# Designing a nanobody against a Streptomyces alpha-amylase inhibitor

The target is an alpha-amylase inhibitor from Streptomyces.

Target sequence: MRRFMRSTIVVSVAALAVAASGSAQAESQDDAGSRLAAPDCVTFSADWRYTFVTNDCSDTLTVKVVYRDGTDVPCRLAPPKALITFPGYGTSGNEVLGVDVC

Starting nanobody sequence: EVQLVESGGGTVQPGGSLRLSCEVSGTSVIILAMGWDRQAPGKQRELVATIFSDGELDYADSVKGRFAISRDKDKNTVYLEMNNLKPEDTAVYYCDVMWPPVGGRVIRESWGQGTQVTVSS

In silico complex, binder last:
């Protein structure tokens, strides 16, 4: 009958699983017609009659203006350095919220 | 300086037709959009029709199917064909022209003299 602990340190070899990073596909682009804010290189300026949209990006984009009242406008082609025009916000309390890629 | 001269207004009976013209005179301006607005006495100014820089057209719902905007690029002239006119179309019609911002400022000659359209029964 002999007391005394002998601590045996068992070093477990942890196998690190290799994380596969191949699951970044399929969400590269939203569906057409989904709201997708234009890049910061697309800018706008609006008044009651017209909204100006400038594409200072290097790529051609298809864009539309977003209005507070939900007014729907066609998507329009904006080549690099293009200045295109859309309807303004009118006189009935509407507002231009921004520009989306479509 | 850019000047806008509207013409072609007049008095017509309901169901009548008119053709408005707007001549844009001036030098060295790139015109991005042209259109027509109207204002009846005691009412807010209303957008009527627009022809945009890429040739897209926009109309107020109240005039769709009755009015047609067109542009003669060779003459810097915009037209408004108004058909099936109604008493509620009575207003002063103004030509509107848009050109690019210069130094962050927007230049617009939305104040031609206007042309009166009166539709009386």
């Amino acid at each position: 009958m002999r007391r005394f602990m002998r601590s045996t340190i068992v070093v477990s070899v942890a196998a690190l699983a290799v994380a596969a990073s191949g699951s970044a596909q399929a969400e590269s682009q939203d569906d057409a017609g989904s709201r997708l804010a234009a890049p910061d290189c697309v800018t706008f300026s609006a008044d009651w009659r017209y909204t100006f949209v400038t594409n200072d990006c290097s790529d051609t984009l298809t864009v539309k203006v977003v209005y507070r009242d939900g007014t729907d406008v066609p998507c329009r082609l904006a080549p690099p350095k293009a200045l295109i025009t859309f309807p303004g916000y009118g006189t009935s309390g509407n507002e231009v919220l921004g520009v989306d890629v479509c | 300086e850019v000047q806008l001269v509207e013409s072609g207004g007049g008095t017509v009976q309901p169901g009548g037709s008119l053709r408005l013209s707007c001549e844009v005179s001036g030098t060295s301006v790139i015109i991005l959009a042209m259109g027509w607005d109207r204002q009846a006495p005691g009412k807010q100014r209303e957008l009527v029709a627009t022809i945009f820089s890429d040739g897209e057209l926009d109309y107020a719902d109240s005039v769709k199917g009755r009015f047609a905007i067109s542009r003669d690029k060779d003459k810097n002239t915009v037209y408004l064909e108004m058909n099936n006119l109604k008493p509620e179309d009575t207003a002063v019609y103004y030509c509107d022209v848009m050109w690019p911002p210069v130094g962050g400022r927007v230049i617009r000659e939305s104040w031609g003299q206007g042309t009166q359209v009166t539709v009386s029964s």

All structures here are computed, and the binding effects estimated from them have not been tested by experiment.

## The CDR2 and CDR3 contacts

The first step pairs Ser53His with Asp54Gly in the binder's CDR2 (each chain is numbered sequentially), and what happens to predicted binding is that it goes down. Ser53 has no stable partner, whereas Asp54 forms a salt bridge with target Arg76. Losing that charge could matter, as could adding a bulky histidine, but the variant yields no reliable pose. The starting design remains the incumbent, the best so far.

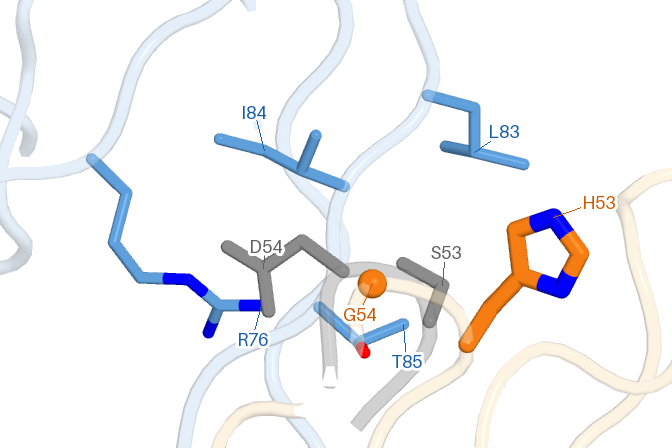
Ser53His and Asp54Gly are laid onto the earlier pose near target Arg76, Leu83, Ile84 and Thr85, with old side chains gray, new ones orange and target residues blue. Each close-up shows one of several predicted models, with close polar atoms joined by dashes; the discussion ignores those that don't recur across predictions.

For the Met98Pro variant, the modeled interface binds better. Like methionine, proline at this CDR3 position rests against target Tyr50 and Phe52. The pose shifts, bringing binder Pro100 onto target Leu83, although it also puts binder Arg108 near the similarly charged target Arg49. Proline may help by restraining the loop while still offering the aromatic rings a nonpolar surface. This variant becomes the incumbent.

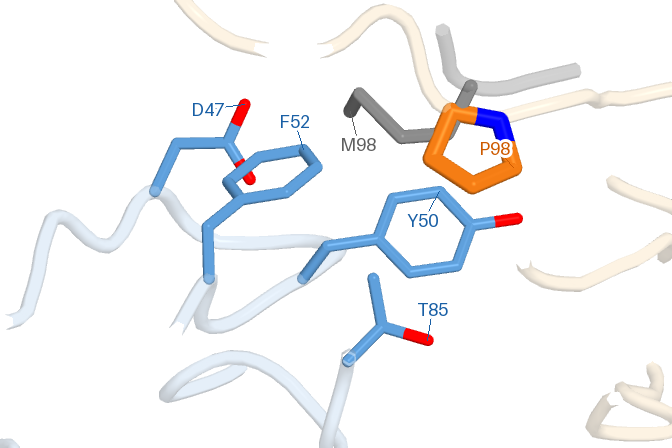
Met98Pro is shown with target Asp47, Tyr50, Phe52 and Thr85.

Modeling Val97Ile together with Pro101Val suggests poorer binding to the target. In the incumbent's CDR3, Val97 only grazes target Tyr50, and Pro101 lies against target Phe52. The variant cannot be placed with confidence, so contacts do not explain the loss, and both replacements are dropped.

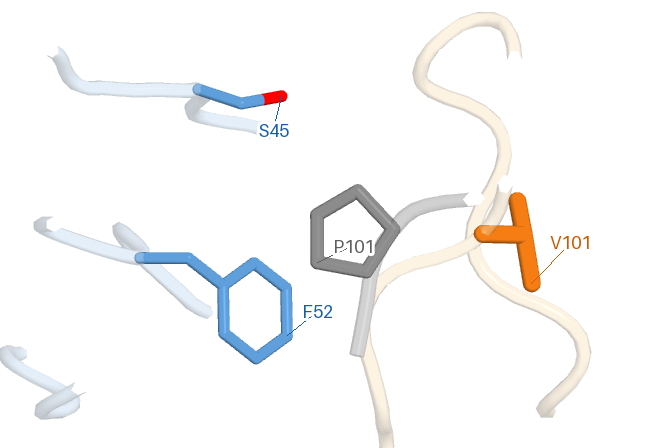
Pro101Val is shown with target Ser45 and Phe52.

Combining Thr50Tyr and Asp58Ile in CDR2 probably impairs binding, according to the prediction. Binder Thr50 hydrogen-bonds to target Arg49, while Asp58 just brushes target Pro87. A tyrosine ring might not fit where the small threonine makes its bond, but without a dependable pose neither replacement can be singled out. The incumbent stands.

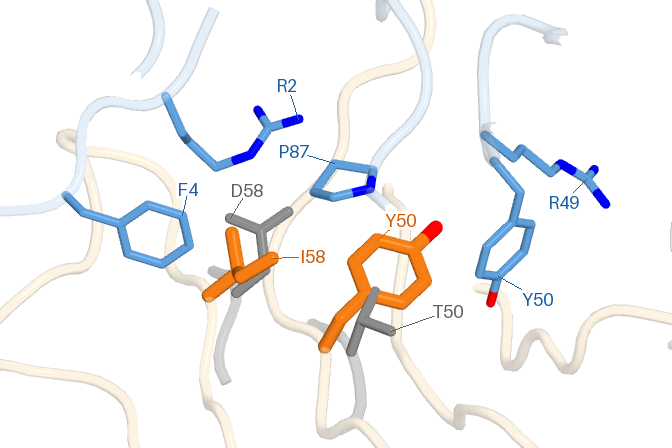
Thr50Tyr and Asp58Ile are shown with target residues including Arg49, Tyr50 and Pro87.

## Around the target's aromatic residues

On the computed evidence, Arg105Gly is a non-event for binding. Neither residue at this CDR3 position holds a lasting contact. Elsewhere, binder Phe52 leaves target Tyr50, and binder Arg108 withdraws from target Arg49, giving up both packing and a possible repulsion. These changes may offset one another, and Arg105 is kept.

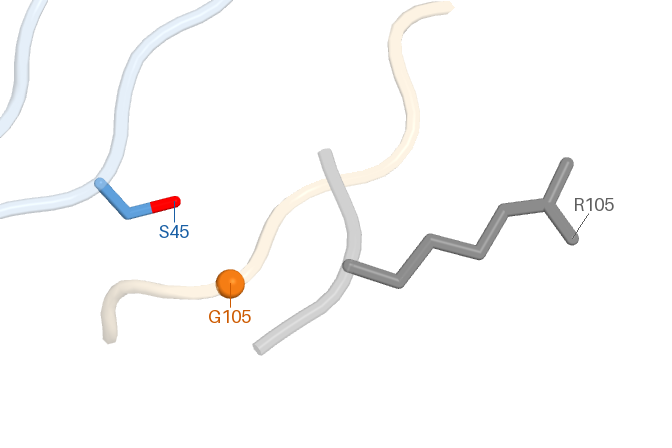
Arg105Gly is shown with target Ser45.

It seems that Val97Leu, when placed in the incumbent, is inconsequential for predicted binding. Leucine skims target Tyr50 as lightly as valine does, so the extra carbon appears to add little. Binder Arg45 loses its packing with target Trp48, and binder Phe52 with target Tyr50, at no evident cost. Valine stays.

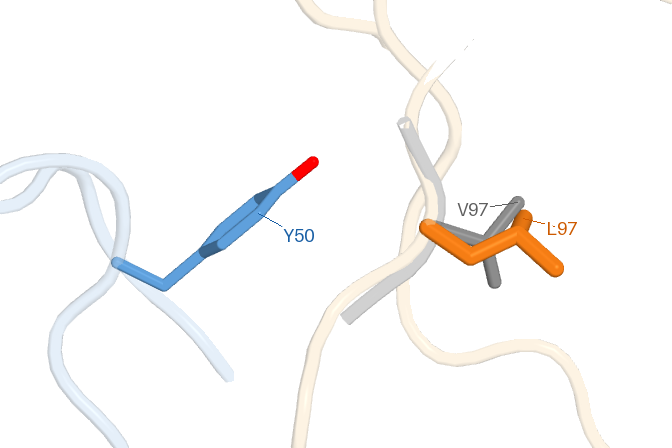
Val97Leu is shown with target Tyr50.

With Phe52Tyr in the binder's CDR2, expected binding stays put. Both rings lie on target Thr85, Phe86 and Pro87, and tyrosine exchanges contact with target Tyr50 for contact with Arg76. The shared ring probably does the work, since the added hydroxyl finds no hydrogen bond. The incumbent keeps phenylalanine.

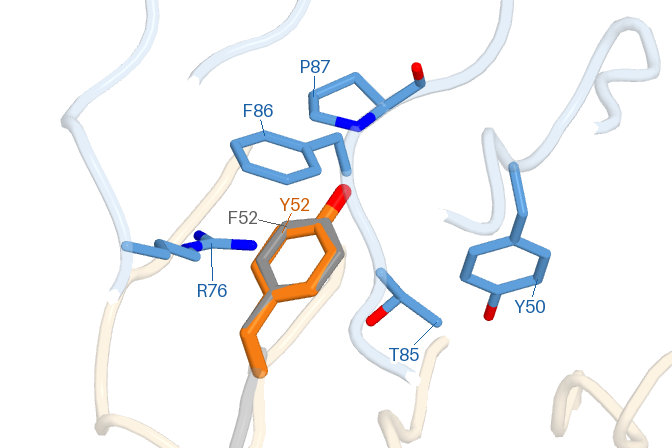
Phe52Tyr is shown with target Tyr50, Arg76, Thr85, Phe86 and Pro87.

For the variant carrying Pro101Tyr and Val106Ile in CDR3, the modeled interface binds no differently. Tyr101 gives up proline's contact with target Phe52, while Ile106 keeps valine's hold on that ring and trades target Asp47 for Leu83. Binder Asp96 gains a backbone hydrogen bond with target Tyr50, but binder Phe52 parts from that tyrosine and Pro100 from target Leu83. Gains and losses apparently balance, and neither replacement is retained.

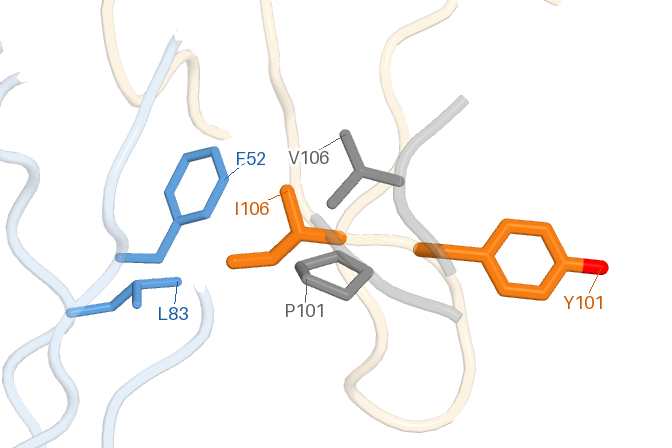
Pro101Tyr and Val106Ile are shown with target Phe52 and Leu83, the old binder laid onto the new pose.

Modeling Gly104Tyr suggests unchanged binding to the target. The CDR3 glycine makes only glancing contact with target Ser45, and tyrosine finds no consistent partner. The pose shifts and binder Arg108 moves away from the charge of target Arg49, without a clear benefit. A large ring presumably offers little unless it has a surface to cover, and Gly104 remains.

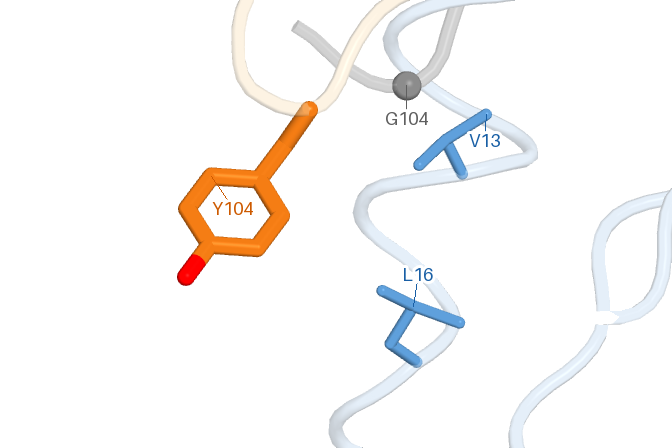
Gly104Tyr is shown with target Val13 and Leu16, the old binder laid onto the new pose.

## Target Leu83, Arg49 and their surroundings

Ser53Thr together with Pro100Met probably improves binding, and by a large predicted margin. In CDR2, threonine brushes target Arg76 just as serine does. In CDR3, methionine takes over proline's packing on target Leu83.

The wider change is a shifted pose. Binder Asp96 gains a salt bridge with target Arg49 and a backbone hydrogen bond with Tyr50, and binder Ile107 settles on target Phe52. Meanwhile, binder Leu32, Phe52 and Pro101 lose their packing with target Thr85, Tyr50 and Phe52, respectively. A flexible, hydrophobic methionine might let the loop seat more closely, but neither replacement is tested alone. Both enter the new incumbent.

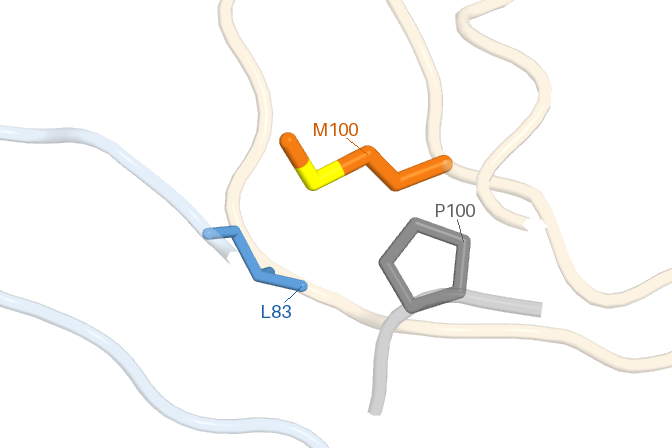
Pro100Met is shown with target Leu83, the old binder laid onto the new pose.

By the prediction, Asp96Asn leaves binding much as it is. Asparagine at this CDR3 site loses the salt bridge with target Arg49 and the backbone bond with Tyr50, yet packs on both and retains a hydrogen bond to Tyr50. In the binder's framework, Asp37 gains contact with target Trp48, and Gln44 and Arg45 with target Thr91, while CDR3 Glu109 leaves target Tyr50. The charge at position 96 thus appears dispensable, perhaps because other contacts compensate. Asp96 stays.

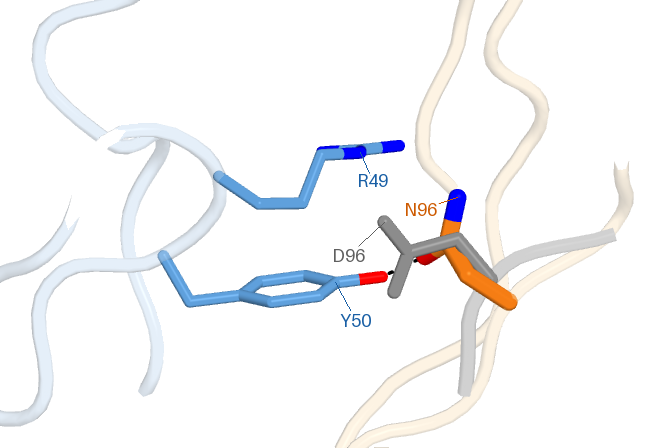
Asp96Asn is shown with target Arg49 and Tyr50, the old binder laid onto the new pose.

It seems that Thr50Ser with Glu109Asp, when placed in the incumbent, is unfavorable to computed binding. Serine preserves the hydrogen bond to target Arg49. Glu109 packs on target Tyr50 despite lying near the negative Asp47, and the shorter aspartate reaches neither. As the pose shifts, binder Asp96 loses a hydrogen bond to target Tyr50 and Ile107 leaves target Phe52. New packing on target Trp48, Tyr50 and Arg76 apparently fails to compensate. Either shortened side chain could be responsible, and both are discarded.

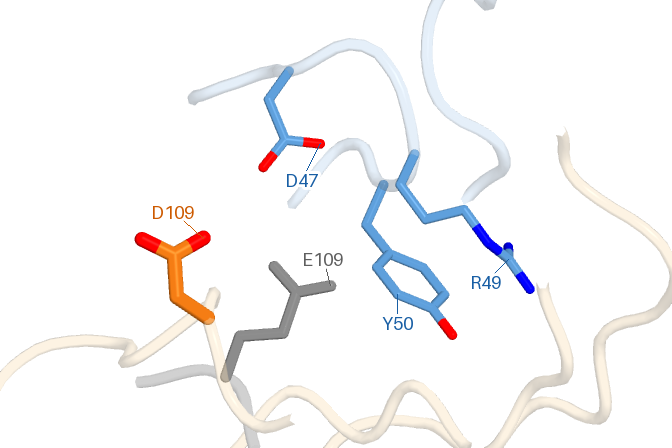
Glu109Asp is shown with target Asp47, Arg49 and Tyr50.

With Ala33Ile and Ile107Val, predicted binding goes down sharply. In the incumbent, CDR1 Ala33 sits against target Tyr50 and Thr85, and CDR3 Ile107 against target Phe52 and Leu83. Enlarging the first could crowd the interface, and trimming the second could loosen it. No trustworthy pose emerges to distinguish these ideas, and the incumbent is unchanged.

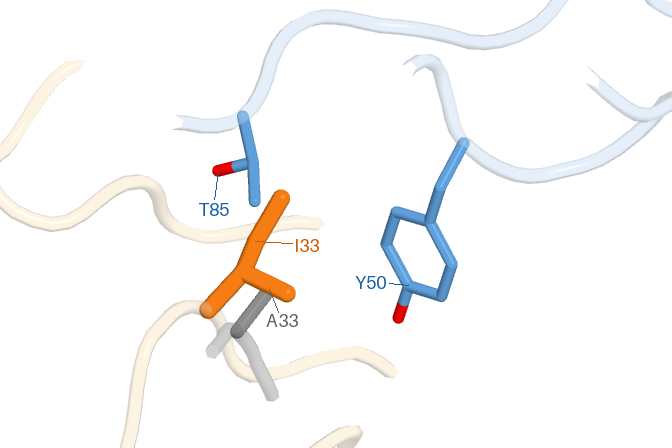
Ala33Ile is shown with target Tyr50 and Thr85.

For the Thr50Leu variant, the modeled interface binds far worse. Leucine has no hydroxyl to bond with target Arg49 and leans on target Tyr50 instead. In the shifted pose, framework Leu47 and Ala49 also lose hold of that arginine, and binder Phe52 leaves target Arg76. New contacts from binder Val106 to target Phe52 and binder Arg108 to target Ser45 do not make up the difference. This single replacement suggests that a small polar residue helps seat Arg49, so Thr50 is kept.

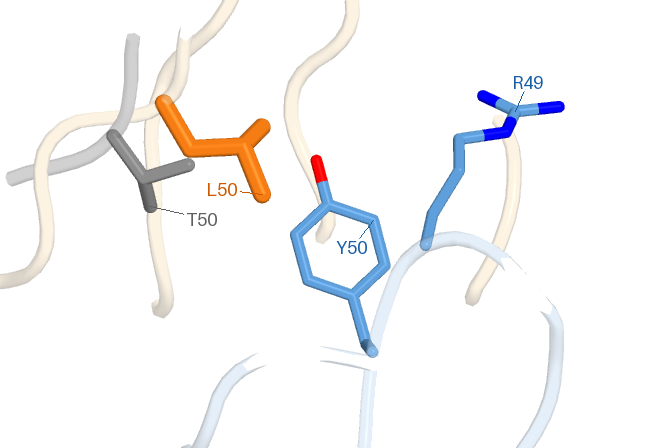
Thr50Leu is shown with target Arg49 and Tyr50.

## Loop contacts with target Phe52, Asp56 and Arg76

Modeling Pro98Thr together with Arg105His suggests much poorer binding to the target. In the incumbent, Pro98 lies against target Tyr50 and Phe52, and Arg105 now forms a salt bridge with target Asp56. Threonine lacks proline's rigid ring and histidine is usually uncharged, so both interactions are at risk. The model settles on no credible pose, and the pair is rejected.

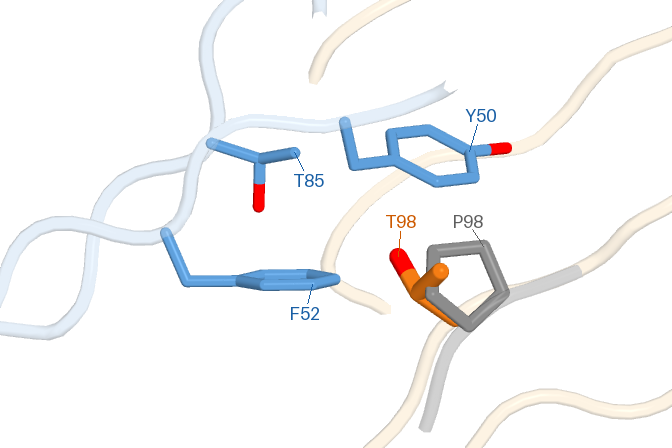
Pro98Thr is shown with target Tyr50, Phe52 and Thr85.

Arg105His alone probably makes no difference to binding in the model. The salt bridge with target Asp56 disappears and histidine forms no lasting contact, so that bridge seems to contribute little. By inference, the preceding loss comes from Pro98Thr, alone or in combination with the histidine. The incumbent retains Arg105.

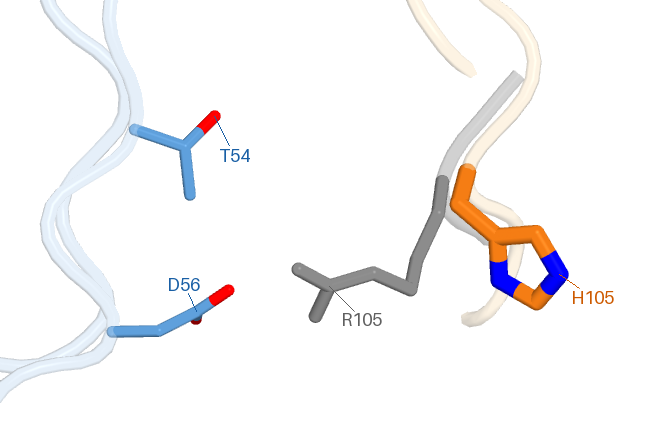
Arg105His is shown with target Thr54 and Asp56.

On the computed evidence, Glu56Arg with Pro98Leu is a large loss for binding. In CDR2, arginine keeps glutamate's packing on target Pro74 and also touches Arg76, bringing positive charges together. Leu98 still meets target Tyr50 and Phe52, but binder Leu32 loses its packing on target Phe52 and Leu83 and its backbone hydrogen bond with Thr85. Charge repulsion, a less restrained loop or both could be the cause, and neither replacement is adopted.

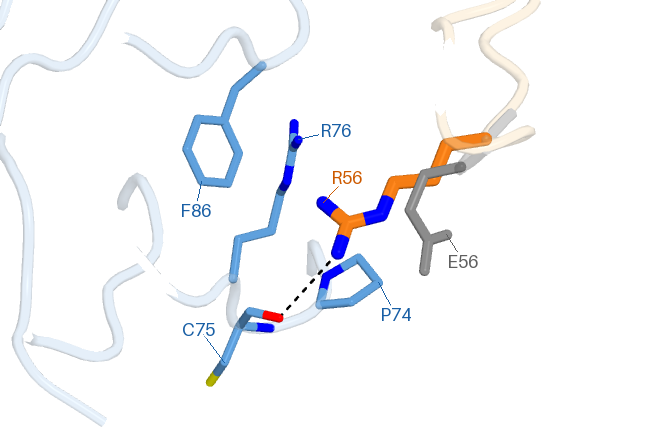
Glu56Arg is shown with target Pro74, Cys75, Arg76 and Phe86.

## The complete interface

The best design overall carries Ser53Thr, Met98Pro and Pro100Met. It has a confidently modeled interface and is predicted to bind far better than the starting nanobody.

Final sequence: EVQLVESGGGTVQPGGSLRLSCEVSGTSVIILAMGWDRQAPGKQRELVATIFTDGELDYADSVKGRFAISRDKDKNTVYLEMNNLKPEDTAVYYCDVPWMPVGGRVIRESWGQGTQVTVSS

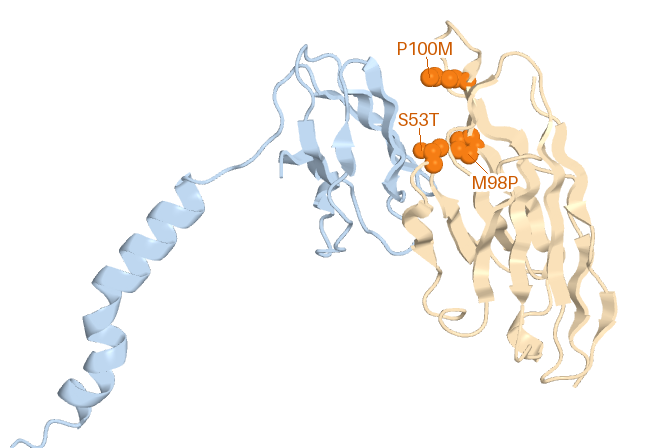
The final complex is shown with the target pale blue, the binder pale orange and the side chains that differ from the start as orange spheres.

The predictions favor close nonpolar packing over target Tyr50, Phe52 and Leu83, supplied by binder Leu32, Ala33, Pro98, Met100 and Ile107. Proline is the best-supported choice at position 98, whereas Met100 has support only in partnership with Thr53. At binder position 52, either phenylalanine or tyrosine can cover target Thr85, Phe86 and Pro87.

Around target Arg49, the models favor a small hydrogen-bonding residue at binder position 50, preferably threonine, alongside framework Asp37, Leu47 and Ala49. Position 96 accepts aspartate or asparagine, each bonding to target Tyr50. Binder Asp54 complements target Arg76, although its contribution is never isolated. By contrast, the salt bridge from position 105 appears optional, and added bulk at 97 or 104 brings no predicted gain.

The clearest replacement to avoid is leucine at binder position 50. Evidence from paired replacements also advises caution about giving up Pro98, enlarging Ala33, shortening Ile107 or Glu109, removing the charge of Asp54, or placing a positive side chain beside target Arg76.